# Designing a minibinder against a SnoaL-like domain

Water-exposed protein surfaces that mix oily and charged groups pose a difficult problem: a binder must cover the former without stranding the latter. This site, on a SnoaL-like domain-containing protein from Actinomycetota, presented leucines and aromatic rings among acids and arginines. All structures and binding effects here were computed and would require testing at the bench.

Target sequence: MDDRVRVVLDVIQAVQDRDAETLDRLYHDDLEFREPPSLPYGGDLEGKAVLQEQLESDPQRTWLGTWGPLQPTEAERRFDPRVVAVNGDEVVVKYWMRGVGPDGERFESEVLGLYEVRDGKFARAQMFHFDTAAMVEFLNRAR

Starting binder, 65 residues: MKKMNVDREKIIKILKKFKKYDPDLLKNSFFRFFLLLYVIEYKKQNGIKSDADDVLEKLIDEVLS

Structure prediction before any mutation:
Amino acid sequence: MDDRVRVVLDVIQAVQDRDAETLDRLYHDDLEFREPPSLPYGGDLEGKAVLQEQLESDPQRTWLGTWGPLQPTEAERRFDPRVVAVNGDEVVVKYWMRGVGPDGERFESEVLGLYEVRDGKFARAQMFHFDTAAMVEFLNRAR
Amino acid sequence: MKKMNVDREKIIKILKKFKKYDPDLLKNSFFRFFLLLYVIEYKKQNGIKSDADDVLEKLIDEVLS
Repeated sequence: MDDRVRVVLDVIQAVQDRDAETLDRLYHDDLEFREPPSLPYGGDLEGKAVLQEQLESDPQRTWLGTWGPLQPTEAERRFDPRVVAVNGDEVVVKYWMRGVGPDGERFESEVLGLYEVRDGKFARAQMFHFDTAAMVEFLNRAR
Repeated sequence: MKKMNVDREKIIKILKKFKKYDPDLLKNSFFRFFLLLYVIEYKKQNGIKSDADDVLEKLIDEVLS
């Protein structure tokens, strides 16, 4: 297994397993997230300091504040990752984003993550959703 | 990545803000997981040897009490 693929899969597993110490070890100091702009947490985010600022100012605009209430069990948190491409430092993984609303409505949708590994660490994630409009509609109903 | 500036007071402020937003999040394991990343940095900056889960649980208990 390519070392870069191993880093990406270990990060995904650590998120599923709630293994914060593995994530802290594997995250690059210059870690960057890019989420679709139409989502509550969308846009270009740089590093842990930007995430810290968002958590301190507006929880509703964070990934945590949006998906946390919608993923109460391991059934919703399971990603089922599959590596579909590798090109140099870039790894593409297809997985499932799952949730359940307060009225019991279940949502699931396919996601492609374009990840970059630098210096043996997880450095960048750009997220693509099969149907961002459907996800926005679900998130709006589940509020 | 810009260095996180973390102290106990900031963690308490975050927990109180999330409590106001949705108190069930303080018990949600996925949400607590992301807070643990913050707590790990707090422990590093302050030389705290206790397990990160225990540090976070005590801070949550303080906010809920």

Each design was compared with the reference, the best binder so far. Initially that was the starting sequence, which could not be placed confidently on the target. Substitutions always refer to the binder.

## The N-terminal loop and helical faces

With p.Met1Tyr, at the tip of the N-terminal loop, the modelled interface was essentially unchanged. The new ring lay against target Asp29 and Gly47, but this brought no clear advantage and was not retained.

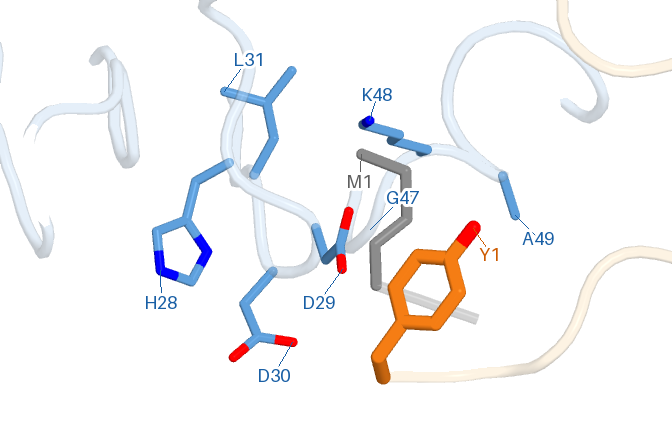
p.Met1Tyr near target Asp29 and Gly47, with the old side chain gray, the new one orange and target residues blue. The close-ups each come from a single predicted structure, whose polar contacts are dashed; the text goes by what most predictions agree on, which may be fewer bonds.

The helix 3 substitution p.Ile40Glu was inferior by the score. An acid replaced a branched hydrocarbon, but neither version had a reliable pose from which to read a cause.

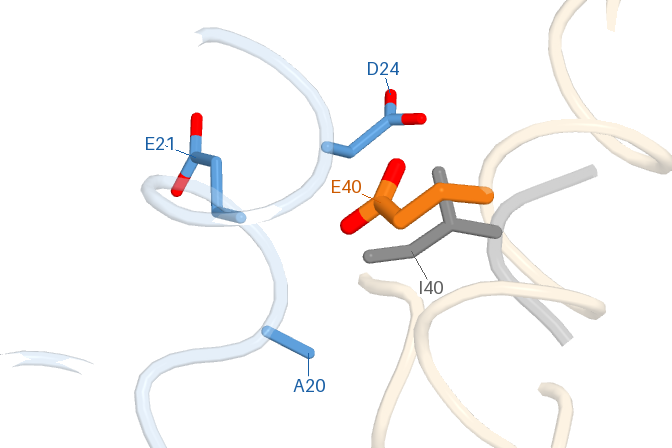
p.Ile40Glu with target Ala20, Glu21 and Asp24.

Removing a positive charge from the N-terminal loop through p.Lys3Ala made little difference to the score. Placement remained uncertain, and the reference stood.

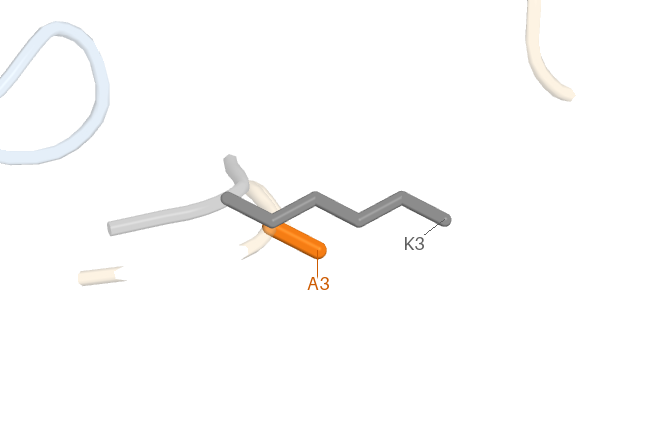
p.Lys3Ala, with no target residue close enough to draw.

In helix 1, p.Lys17Tyr caused the modelled interface to deteriorate. It exchanged a flexible cation for an aromatic ring, with no dependable contacts to explain the loss.

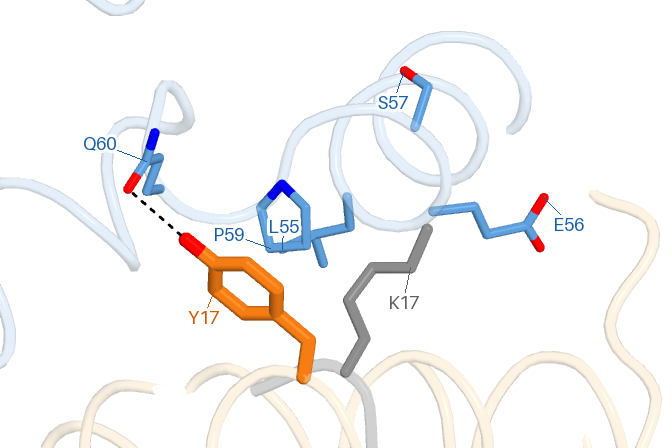
p.Lys17Tyr with target Leu55, Glu56, Ser57 and Pro59.

The design p.Val6Phe + p.Phe30Tyr scored about level with the reference. Adding a ring to the N-terminal loop and a hydroxyl to helix 3 left the pose unresolved, and neither was kept.

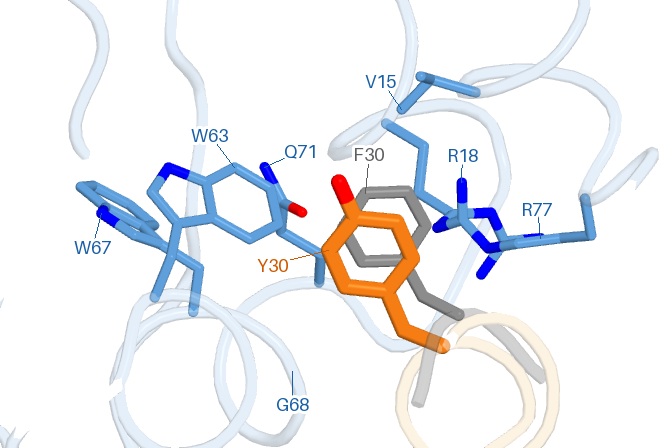
p.Phe30Tyr with target Arg18, Trp63, Trp67 and Gly68.

The score judged p.Leu37Arg inferior. A long, charged side chain took the place of a helix 3 leucine, and the binder still had no well-defined position.

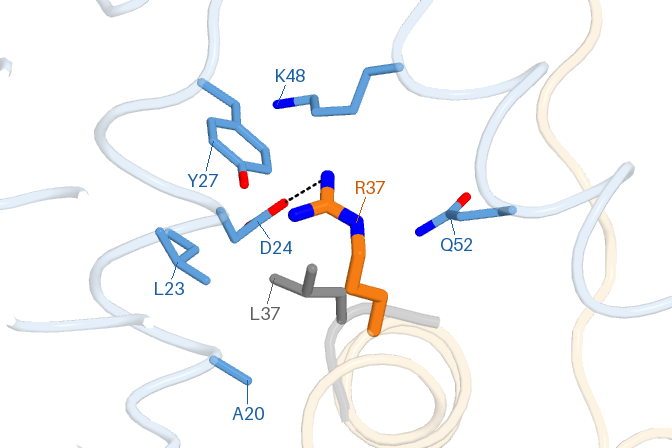
p.Leu37Arg with target Ala20, Leu23, Asp24 and Tyr27.

One turn earlier, p.Phe33Asp made the modelled interface deteriorate. Losing hydrophobic surface may have mattered, although no trustworthy pose was available to show it.

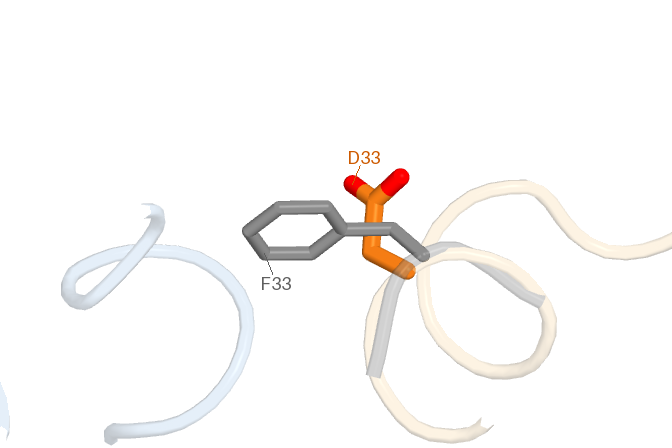
p.Phe33Asp, with the old binder overlaid on the new pose and no target residue near enough to draw.

## Around target Leu55, Trp63 and Leu64

With p.Phe30Leu the modelled interface improved, and this design became the reference. A confident pose emerged, with binder Leu30 in helix 3 nestled against target Arg18, Trp63, Leu64 and Gly68. Leucine probably fitted this space more readily than the larger, rigid rings of phenylalanine or tyrosine.

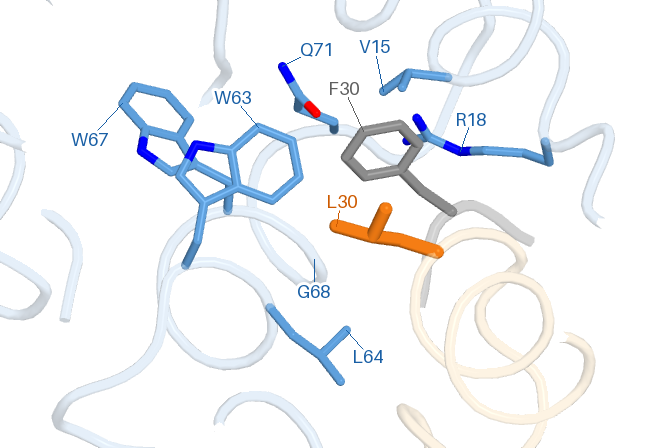
p.Phe30Leu with target Arg18, Trp63, Leu64 and Gly68.

The helix 1 pair p.Ile14Trp + p.Lys17Phe was far inferior by the score. Binder Ile14 had rested on target Leu55, while Lys17 hydrogen-bonded to the backbone of target Leu55, Glu56 and Ser57. The pose became unreliable. Phenylalanine cannot donate those bonds, and tryptophan may have crowded its neighbours, but the two effects could not be separated.

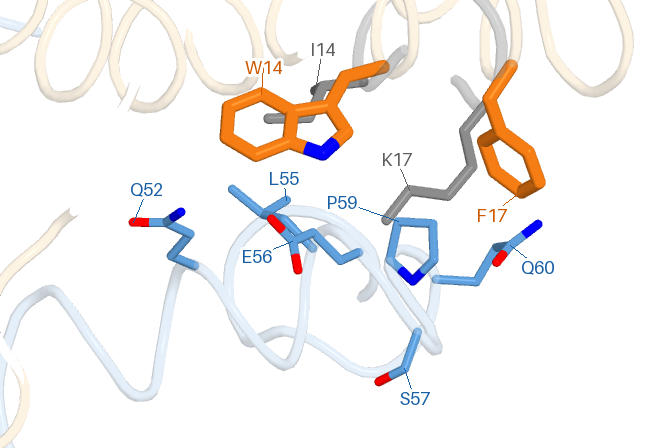
p.Ile14Trp + p.Lys17Phe with target Leu55, Glu56, Ser57 and Pro59.

## Helix 3 along target Ala20, Asp24 and Leu51

Reversing a charge with p.Glu41Arg improved the modelled interface and set a new reference. The binder's glutamate had made no stable contact, whereas arginine formed a salt bridge with target Asp24, suggesting that this acidic edge preferred a cation. Elsewhere, binder Tyr21 gained contact with target Gly65, and binder Phe34 left target Leu55.

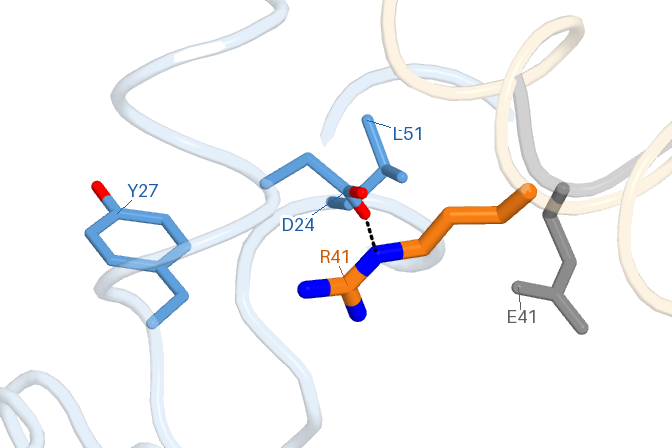
p.Glu41Arg with target Asp24, Tyr27 and Leu51.

After p.Phe34Arg, the modelled interface deteriorated sharply. The binder's phenylalanine had sat among target Leu51, Gln54, Trp63 and Leu64; with arginine, the complex lost its defined pose. Burying a charge in this largely nonpolar patch was probably costly.

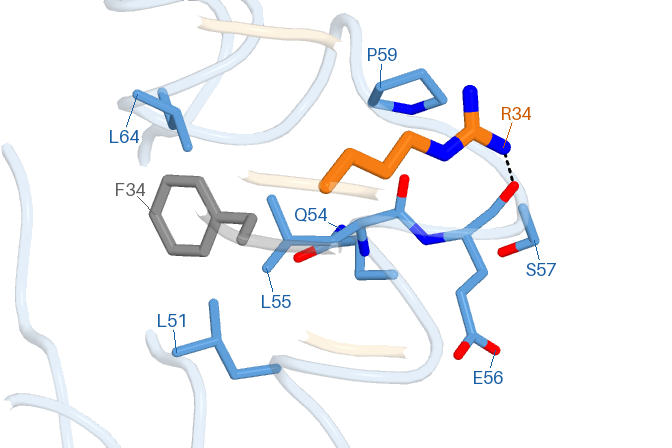
p.Phe34Arg with target Leu51, Gln54, Leu55 and Leu64.

At the same position, p.Phe34Tyr was inferior by the score. The ring kept target Leu51 and Leu64 but lost Gln54 and Trp63. Its hydroxyl showed no hydrogen bond in this setting, so it may have disturbed the packing without compensation.

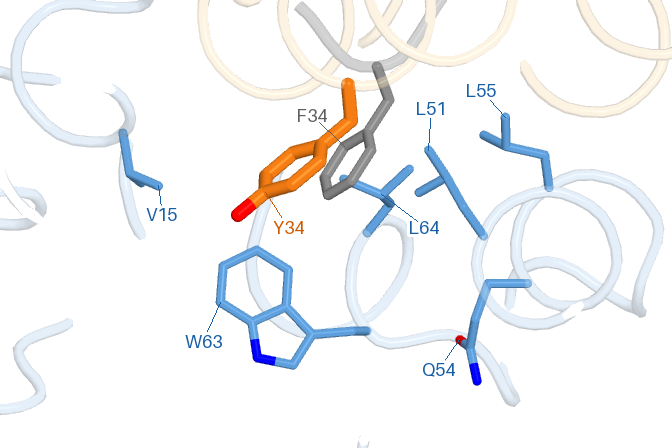
p.Phe34Tyr with target Leu51, Gln54, Trp63 and Leu64.

Trimming one carbon through p.Ile40Val made the modelled interface deteriorate greatly. Binder Ile40 had reached target Ala20, Glu21 and Asp24, while valine touched only Asp24; binder Leu30 also lost target Gly68. Together with the earlier glutamate result, this suggested a need for both nonpolar character and reach.

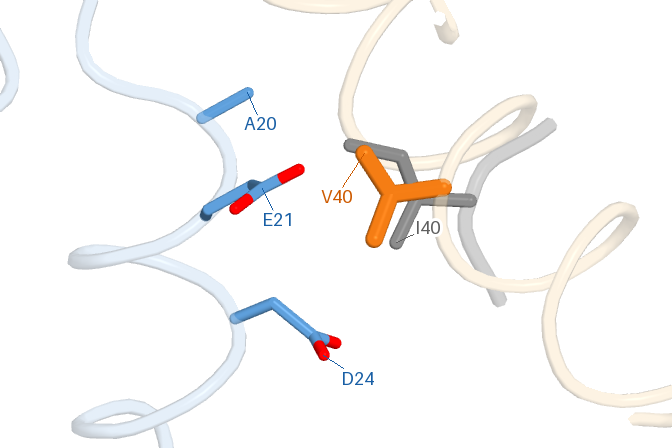
p.Ile40Val with target Ala20, Glu21 and Asp24.

Combining p.Phe18Val + p.Leu37Glu gave a design far inferior by the score. Binder Phe18, in helix 1, had covered target Leu55, Pro59 and Leu64, and Leu37 had lain against target Ala20, Leu23, Asp24 and Leu51. No reliable pose survived. Either shrinking the ring or placing an acid beside target Asp24 could have contributed. Since arginine had also fared poorly, binder position 37 appeared to prefer a hydrocarbon.

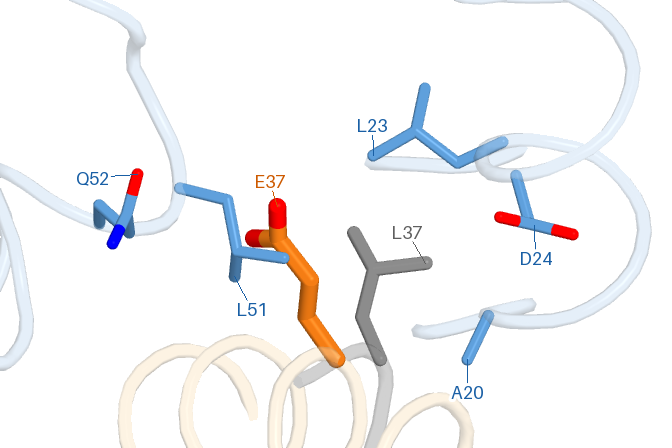
p.Leu37Glu overlaid on the reference pose, with target Ala20, Leu23, Asp24 and Leu51.

## The target's arginines and the adjoining loops

Early in helix 3, p.Ser29Asp + p.Phe33Met improved the modelled interface, and both were carried forward. Binder Ser29 had only grazed target Arg18 and Arg77; aspartate leaned on Arg18 and formed a salt bridge with Arg77. Binder Met33 preserved the phenylalanine's contacts with target Arg18, Ala20 and Leu23, but not Val15 or Asp19, and binder Ile40 slipped off target Ala20 and Glu21. Charge pairing was a plausible source of the gain, though neither substitution was tested alone.

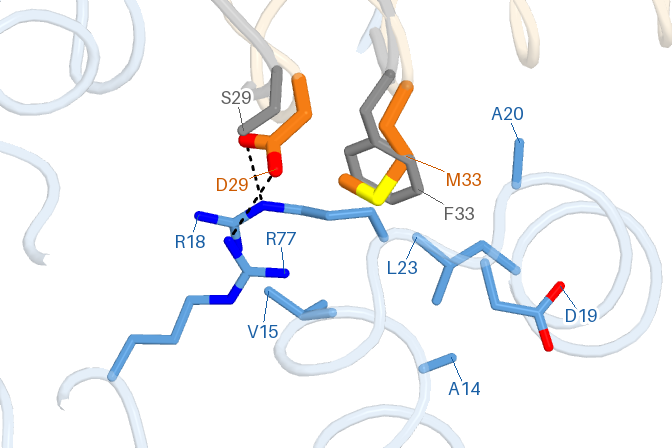
p.Ser29Asp + p.Phe33Met with target Arg18, Ala20, Leu23 and Arg77.

The design p.Lys17Arg + p.Phe31Ile + p.Phe34Tyr + p.Asp51Lys was superior by the score and replaced the reference. Binder Arg17 kept the lysine's contact with target Pro59, but of its backbone bonds retained only that to Glu56. Binder Ile31, in helix 3, held target Leu64 and released Leu55. Binder Tyr34 kept target Trp63 and Leu64, traded Gln54 for Leu51, and both touched and hydrogen-bonded to target Tyr27. Binder loop position 51 made no lasting contact before or after.

Nearby, binder Ile14, Met33 and Leu37 picked up target Glu56, Val15 and Ala20, respectively. Binder Phe18 lost target Leu64, and Arg41 lost backbone bonds to target Asp24 and Tyr27. Finding a partner for its hydroxyl may explain why tyrosine was tolerated this time, but no single substitution could be credited.

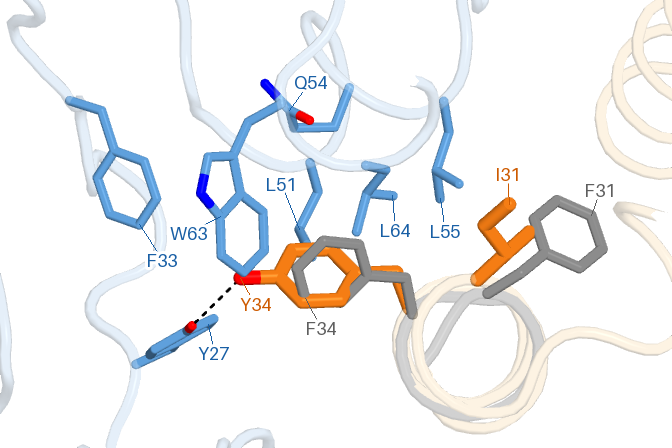
p.Phe31Ile + p.Phe34Tyr with target Tyr27, Leu51, Trp63 and Leu64.

With p.Leu25Tyr + p.Asn28Asp, the modelled interface deteriorated severely. Binder Leu25, in helix 2, had touched target Pro69, and Asn28 in the following loop had rested on target Gly68 and hydrogen-bonded to its backbone. The variant could not be placed with confidence. Aspartate lacks the amide donor of asparagine and tyrosine is bulkier than leucine, so either might have been responsible.

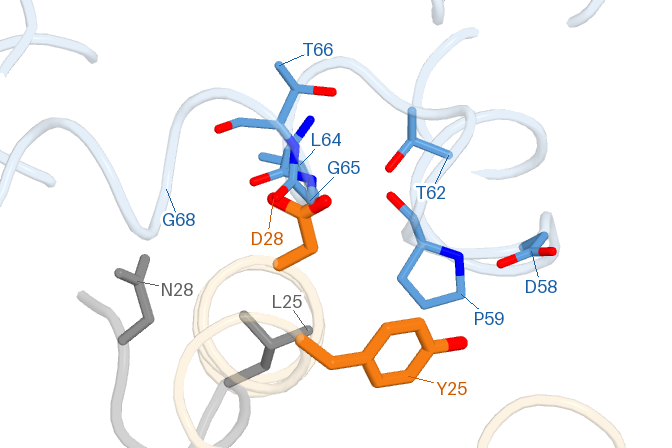
p.Leu25Tyr + p.Asn28Asp overlaid on the reference pose, with target Leu64, Gly65 and Gly68.

## The interface as a whole

The best design carried p.Lys17Arg + p.Ser29Asp + p.Phe30Leu + p.Phe31Ile + p.Phe33Met + p.Phe34Tyr + p.Glu41Arg + p.Asp51Lys. It was far superior to the start by the score, with a confidently predicted interface.

Final binder: MKKMNVDREKIIKILKRFKKYDPDLLKNDLIRMYLLLYVIRYKKQNGIKSKADDVLEKLIDEVLS

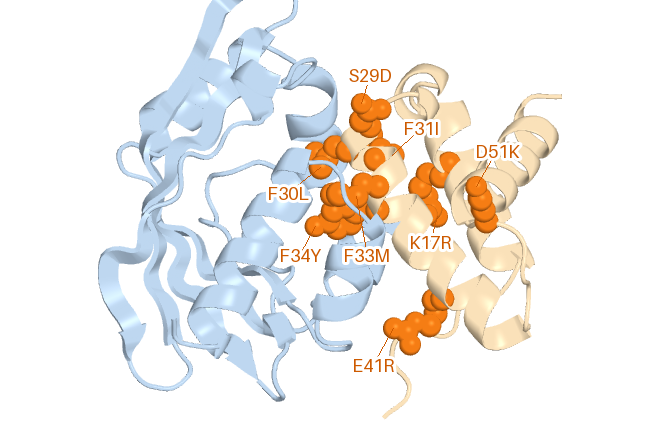
The final complex, with the target pale blue, the binder pale orange and substituted side chains as orange spheres.

The predictions favored a largely hydrophobic face on binder helix 3: leucine at 30 against target Trp63 and Leu64, methionine or phenylalanine at 33 and leucine at 37 over target Ala20 and Leu23, and isoleucine at 40. Binder position 34 suited an aromatic ring, with tyrosine accepted in a design where it bonded to target Tyr27. Binder Ile14 and Phe18 covered target Leu55.

Around that core, the models favored complementary polar groups. Binder Asp29 paired with target Arg77, while binder Arg41 and Lys44 ended up paired with target Asp29 and Asp24, respectively. Lysine or arginine at binder position 17 and asparagine at 28 bonded to the target backbone.

The predictions disfavored charges at binder positions 33, 34, 37 and 40, shortening Ile40, and rings at 17 or 30. Binder Ile14, Phe18, Leu25 and Asn28 also appeared worth preserving, although each was altered only alongside another substitution.